Changing a nanobody against a Rhodococcus WXG100 protein

The target is the WXG100 family type VII secretion target from Rhodococcus triatomae.

Target sequence: MRDNGGCEVGELNVSVDELIDASVSVENIANDIDGGVRAFAAEVDCLLSEWSGLSANQFEGSWVEWQDGASRVVEALRMSSGLLADGARSYASQDTATRENLGGIQGQL

Starting nanobody, numbered sequentially along the chain: QVQLQESGGGLVQAGGSLRLSCAASGRTLSLYAMAWFRQTPGKEREFVAAIGWSRGSTLYADSVKGRLTISRGNAKNTVSLQMNVLKPDDTAVYYCAASRYLGRGDYDYWGQGTQVTVSS

Predicted starting complex, target first:
Amino acid sequence: MRDNGGCEVGELNVSVDELIDASVSVENIANDIDGGVRAFAAEVDCLLSEWSGLSANQFEGSWVEWQDGASRVVEALRMSSGLLADGARSYASQDTATRENLGGIQGQL
Amino acid sequence: QVQLQESGGGLVQAGGSLRLSCAASGRTLSLYAMAWFRQTPGKEREFVAAIGWSRGSTLYADSVKGRLTISRGNAKNTVSLQMNVLKPDDTAVYYCAASRYLGRGDYDYWGQGTQVTVSS
Repeated sequence: MRDNGGCEVGELNVSVDELIDASVSVENIANDIDGGVRAFAAEVDCLLSEWSGLSANQFEGSWVEWQDGASRVVEALRMSSGLLADGARSYASQDTATRENLGGIQGQL
Repeated sequence: QVQLQESGGGLVQAGGSLRLSCAASGRTLSLYAMAWFRQTPGKEREFVAAIGWSRGSTLYADSVKGRLTISRGNAKNTVSLQMNVLKPDDTAVYYCAASRYLGRGDYDYWGQGTQVTVSS
């Protein structure tokens, strides 16, 4: 905060910044997992294209369940990132509205 | 760049059958799983079925097991959804999707959707 002329609203700005940082961090984690799963899936697809028999069928069953689980984790993380970003925008709007209400009291007055 | 084009939607009586198709254009989606999702107005998108690239492994939502069958064309650029014993609850916009791995989560590419309406 650098006011009276330049002081930032530290607590709200830090809270908004923390939500943004968390949103970005969660998105990065989701992208890292997604990238790892994509790379692994490419290798497993090559293996399964030439692998047959009971062992391959059993592995494929587990692989389907694992992929589904990973897919749902990535989706949940991305939804969480979006909610954090939405939260940051909501706080920023409320903070702006609060400042405009103080200034709007001026304008009303 | 990549477009998924659904077809085969329409109006069908309860108990009837319908076959949806989806084709990728723009480029080949090598090593991609393909899926069907559906959505009714005011509700979240619902997973229906997915099919893998290499061995054609399938994943179905519990609500559609035994009635809906996903399959993949010989060139692996197309996916179909055979829908049997249709119920009014199956009325929705059906979306084709593609991703590098099988699952019920996020998908990379989405079609525009095709309307399926099941009348009683």

However plausible they seem, the structures and binding effects described here are computed predictions, not measurements.

1. The binder's Y101, in CDR3, hydrogen-bonds to target D34 and rests against V37, R38, Q67 and S71. Does the Y101R candidate bind more tightly than the starting design? No; predicted binding is far weaker, with no reliable pose. Arginine probably fits this helical patch less well than a flat ring, and it brings positive charge near target R38. The starting design remains the current lead.

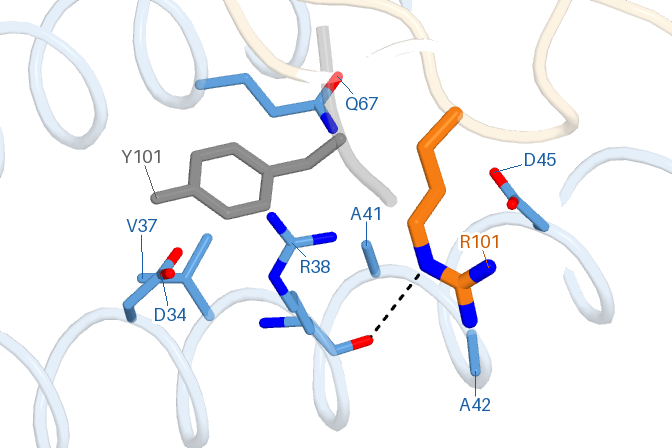
Y101R near target D34, V37, R38 and Q67, with the old side chain gray, the new one orange and target residues blue. Throughout, dashed lines are the polar contacts of just the one model drawn; the description keeps to bonds found in a majority of the models.

2. The binder's L102 lies against target V64 and Q67, and its backbone hydrogen-bonds to Q67. Would L102V be a step backward? Yes, modelled binding worsens sharply, and the nanobody cannot be placed with confidence. Valine is also hydrophobic, so leucine's longer reach or its shape seems to matter.

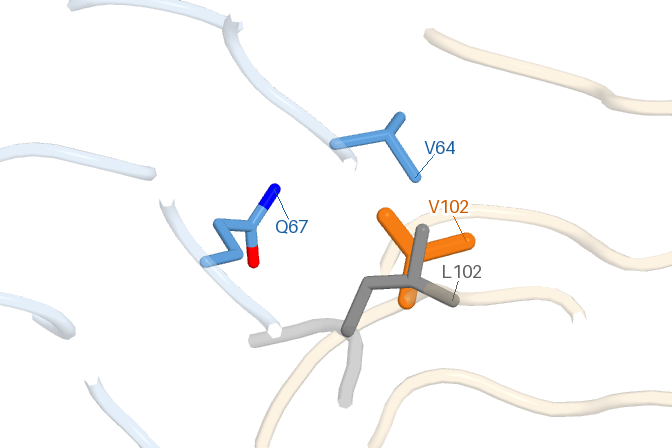
L102V beside target V64 and Q67.

3. In CDR2, the binder's S54 touches and hydrogen-bonds to target D45. Does S54K make the association less stable? Yes, it is predicted to be much less stable, and no trustworthy arrangement emerges. Lysine could in principle pair with the aspartate, but it may be too long for this spot.

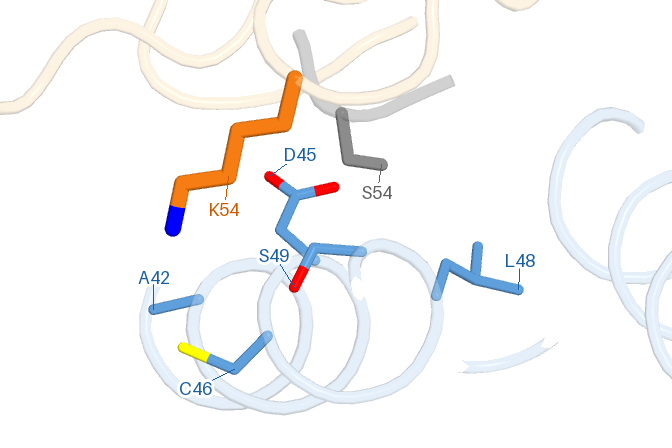
S54K, overlaid on the earlier pose, near target D45, L48 and S49.

4. The binder's D106 forms a salt bridge with target R78 but also presses against E75, another negative residue. Does D106Y tighten binding relative to the current lead? Yes, predicted binding is tighter. The tyrosine lies against target R78, while binder S57 stops packing against target E60 but keeps its hydrogen bond. Relief of charge repulsion, along with a broad ring against the arginine, probably outweighs the lost salt bridge. This candidate becomes the current lead.

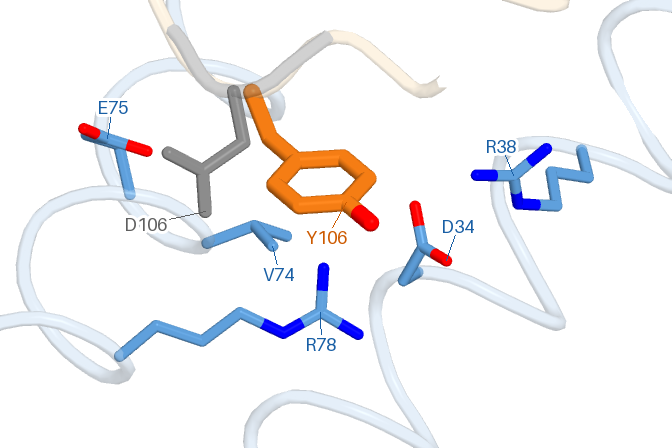
D106Y among target V74, E75 and R78.

5. Binder W53 grazes target D45, and binder D108 forms a salt bridge with target R38. The binder's R55 touches target L48, pairs with E60, and hydrogen-bonds to N57 and the W51 backbone. Would W53K, R55F and D108E together set the binder back? Yes, computed binding worsens greatly, leaving the pose uncertain. Phenylalanine cannot replace arginine's polar bonds, a plausible cause, though the three effects cannot be separated.

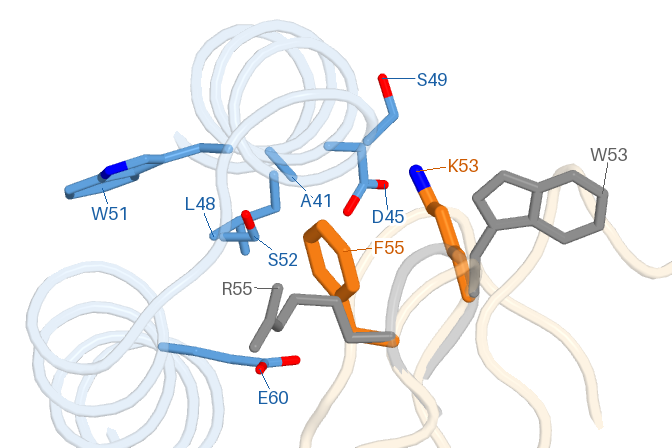
R55F and W53K, overlaid on the earlier pose, near target D45, L48, W51 and E60.

6. Binder S57 hydrogen-bonds to target E60, while binder L59 and R100 lean on target D68 and R38, respectively. Do S57I, L59Q and R100K destabilize the complex? Yes, its predicted stability falls steeply, and the new contacts cannot be trusted. Losing the serine hydroxyl may contribute, as may altered packing at either of the other positions.

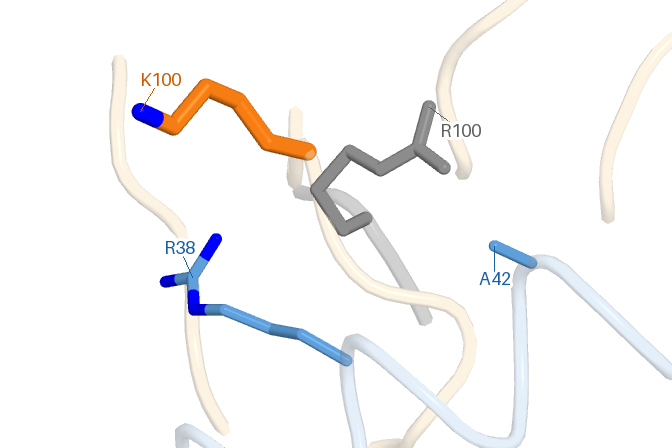
R100K, overlaid on the earlier pose, beside target R38 and A42.

7. The binder's Y101 offers its hydroxyl to target D34 and its ring to V37, R38, Q67 and S71. Does the Y101F candidate bind more tightly than the current lead? No; binding is predicted to be weaker. Phenylalanine keeps the ring contacts but loses the hydrogen bond, and binder D108 now sits near the like-charged target D34. The hydroxyl therefore appears to add something that packing alone does not supply.

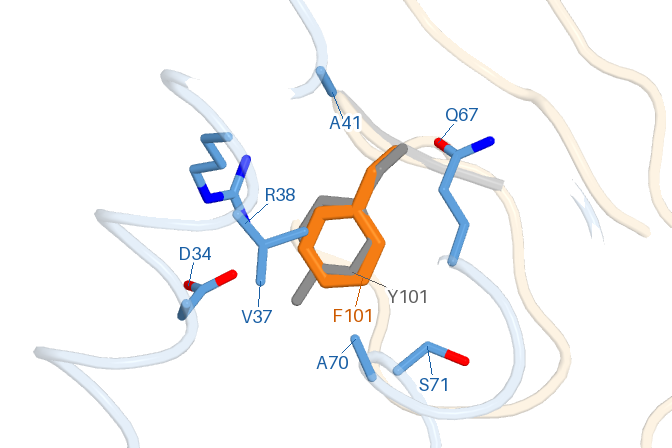
Y101F among target D34, V37, R38, Q67 and S71.

8. Binder G103 brushes target D68 and S71, and the backbone of binder G105 hydrogen-bonds to S71. The binder's R104 bonds to both through its backbone, forms a salt bridge with D68, and lies against target R72. Would G103T, R104F and G105D be a step backward? Yes, a large one in the prediction, with no dependable pose. The salt bridge is no longer possible, and replacing the glycines may distort the loop, but no single change can be blamed.

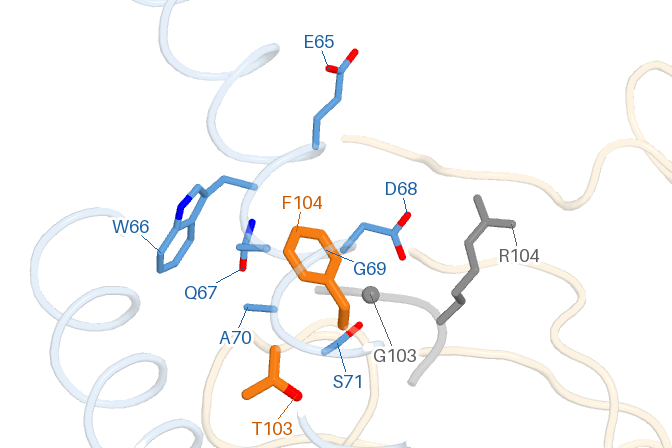
R104F and G103T, overlaid on the earlier pose, near target Q67, D68 and S71.

9. The side chain of binder L102 covers target V64 and Q67. Does L102S make the association less stable? Yes, the modelled association is far less stable, and its geometry is unresolved. Serine is small and polar. Together with the valine result, this suggests that the site needs a hydrophobic side chain long enough to reach target V64.

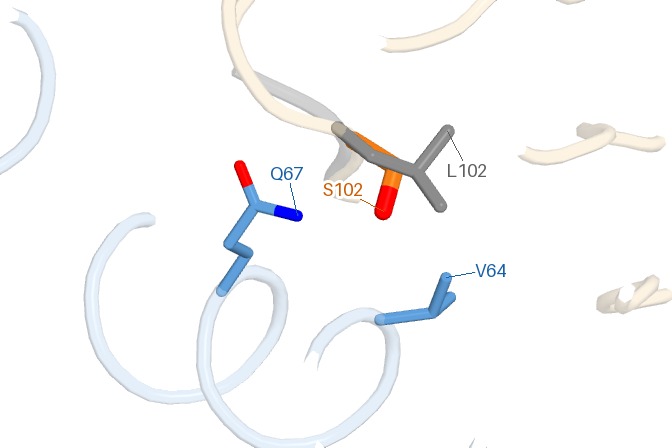
L102S beside target V64 and Q67.

10. Binder L31, in CDR1, only skims target D45, whereas binder R55 and R104 form salt bridges with target E60 and D68. Does a candidate with L31Y, R55N and R104I hold the target more tightly? No; it is expected to bind much more weakly, and it finds no convincing placement. Removing two arginines that face acidic residues is a likely cost, though the bulkier tyrosine could also play a part.

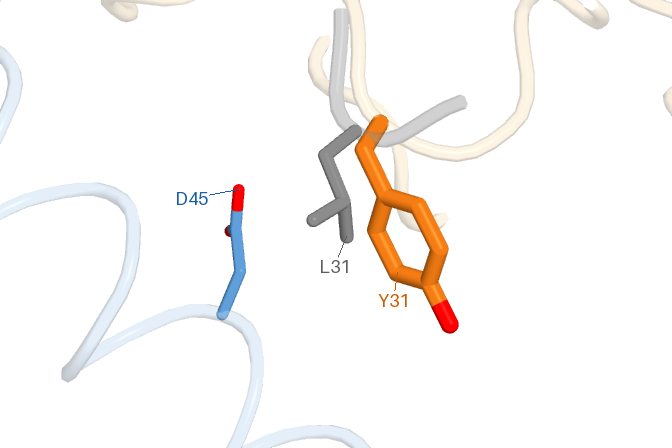
L31Y, overlaid on the earlier pose, beside target D45.

11. In the current lead, which carries Y106, binder Y101 still bonds to target D34 and sits against V37, R38, Q67 and S71. Would Y101R be a setback in this setting? Yes, predicted binding is far worse, again without a reliable pose. The tyrosine at binder position 106 apparently cannot make up for losing the one at 101.

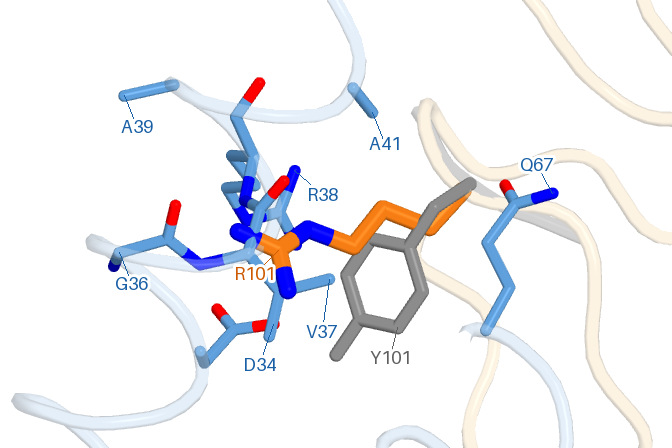
Y101R, overlaid on the earlier pose, near target D34, V37, R38 and Q67.

12. Binder L31 makes glancing contact with target D45, binder S57 bonds to target E60, and binder R104 pairs with target D68. Do L31G, S57I and R104I loosen the association? Yes, computed stability drops sharply, and no clear binding mode remains. Each isoleucine puts hydrocarbon where a target carboxylate had a polar partner, which may explain the loss, although neither is tested alone.

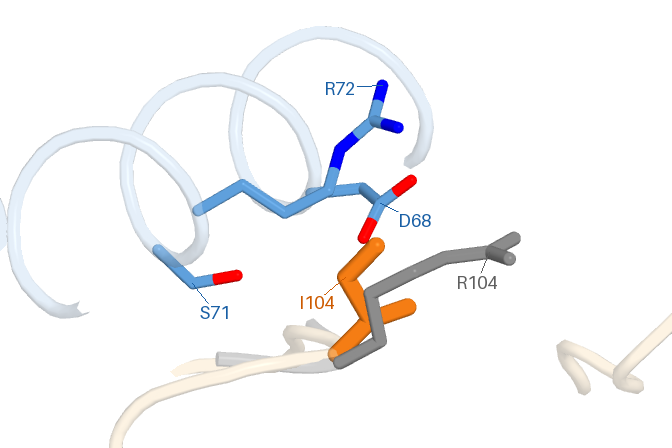
R104I, overlaid on the earlier pose, near target D68, S71 and R72.

13. The binder's L59, R100 and Y106 rest against target D68, R38 and R78, respectively. Do L59F, R100M and Y106E give tighter binding than the current lead? No; modelled binding is far weaker, and the pose is doubtful. Glutamate would restore negative charge near target E75, consistent with the proposed benefit of D106Y, but the other two changes may matter as much.

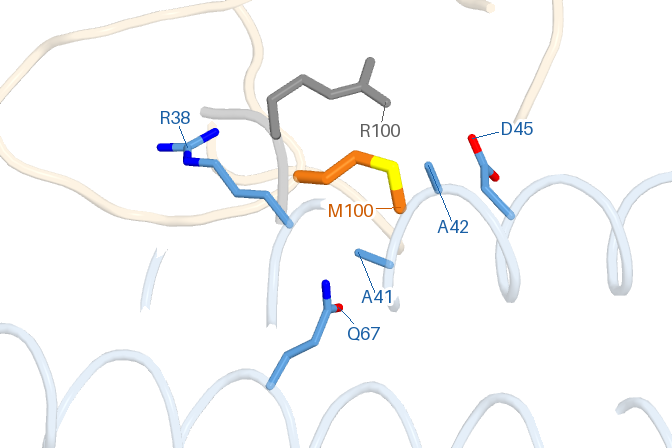
R100M near target R38, A41, A42 and D45.

14. Binder Y101 hydrogen-bonds to target D34, the backbone of binder G105 bonds to target S71, and binder D108 pairs with target R38. Would Y101R, G105M and D108E move the binder backward? Yes, predicted binding deteriorates greatly, with no credible placement. Y101R alone causes a large loss, so this candidate says little about the other two changes.

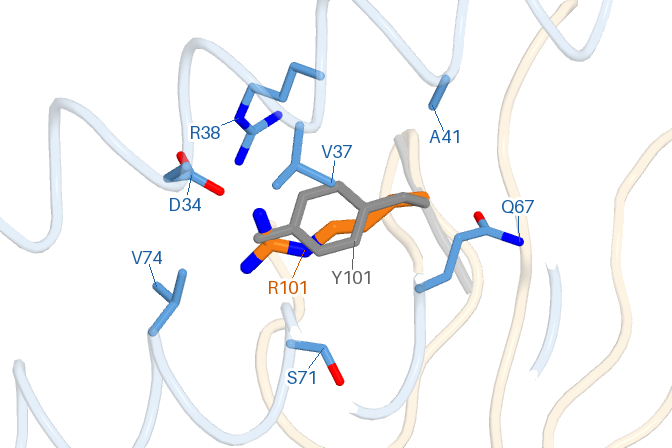
Y101R, overlaid on the earlier pose, near target D34, R38, Q67 and S71.

15. Binder S54 sits against target D45, which binder L31 just grazes, and binder D108 has its salt bridge with target R38. Do L31G, S54N and D108N make the association less stable? No, it is predicted to become more stable, and this candidate becomes the current lead. N54 hydrogen-bonds to the backbone of target D45 and reaches L48. G31 still grazes target D45, while N108 gives up the salt bridge and only brushes target D34 and R38. Elsewhere, binder L102 and Y106 gain backbone-to-backbone hydrogen bonds with target D68 and S71, respectively, and Y106 meets target D34. Binder R55, L102 and R104 lose their respective packing against target L48, Q67 and R72. Asparagine's modest extra reach and a resettled CDR3 may explain the gain, but the credit belongs to the three changes as a set.

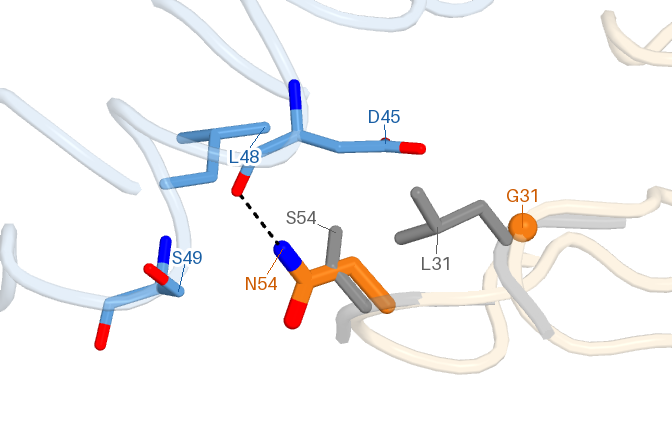
S54N and L31G near target D45, L48 and S49.

16. The binder's R55 hydrogen-bonds to target N57 and the W51 backbone and lies against E60. Binder S57 bonds to that same glutamate, and the backbone of binder G105 to target S71. Does a candidate with R55F, S57I and G105A bind more tightly? No; predicted binding is much weaker, and its contacts cannot be assigned reliably. The two hydrophobic replacements cannot make those side-chain hydrogen bonds, and alanine may strain CDR3, though their shares are unknown. The current lead stands.

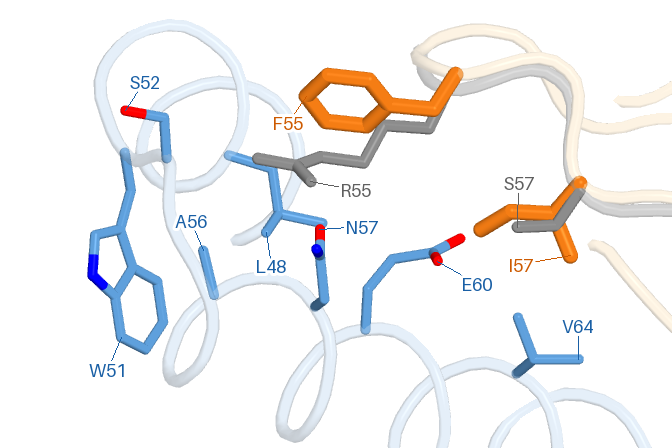
R55F and S57I, overlaid on the earlier pose, near target W51, N57 and E60.

The best design overall carries L31G, S54N, D106Y and D108N. It is predicted to bind far better than the starting nanobody, with moderate confidence in the modelled interface.

Its sequence: QVQLQESGGGLVQAGGSLRLSCAASGRTLSGYAMAWFRQTPGKEREFVAAIGWNRGSTLYADSVKGRLTISRGNAKNTVSLQMNVLKPDDTAVYYCAASRYLGRGYYNYWGQGTQVTVSS

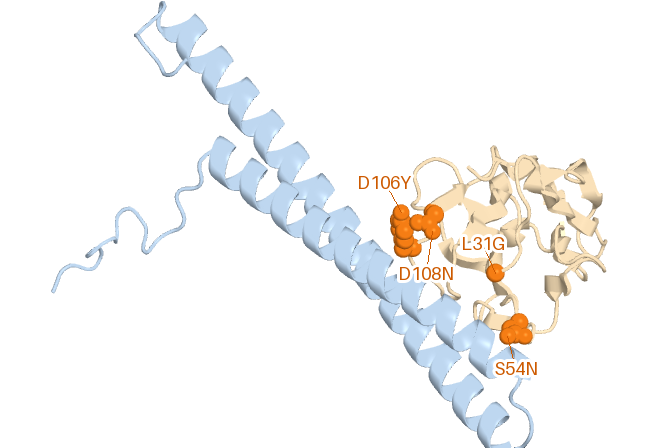
The whole final complex, with the target pale blue, the binder pale orange and side chains that differ from the start as orange spheres.

What does this target want from a binder? The clearest predictions concern CDR3. They favor tyrosine at binder position 101, for both its ring and its bond to target D34, and leucine at 102 to cover target V64. At binder position 106, beside target E75 and R78, they favor tyrosine over an acidic residue.

The evidence from combined changes is less direct. It favors keeping binder R104 opposite target D68, with glycines on either side, and polar side chains in CDR2: N54 for the backbone of target D45, and R55 and S57 for target W51, N57 and E60. Binder L59 and R100 add packing but are never changed alone, while a large side chain at 31 and the salt bridge from 108 appear dispensable. The predictions argue against arginine or phenylalanine at 101, shorter side chains at 102 and lysine at 54, and, more tentatively, against hydrophobic replacements for the polar residues that face the target's acidic groups.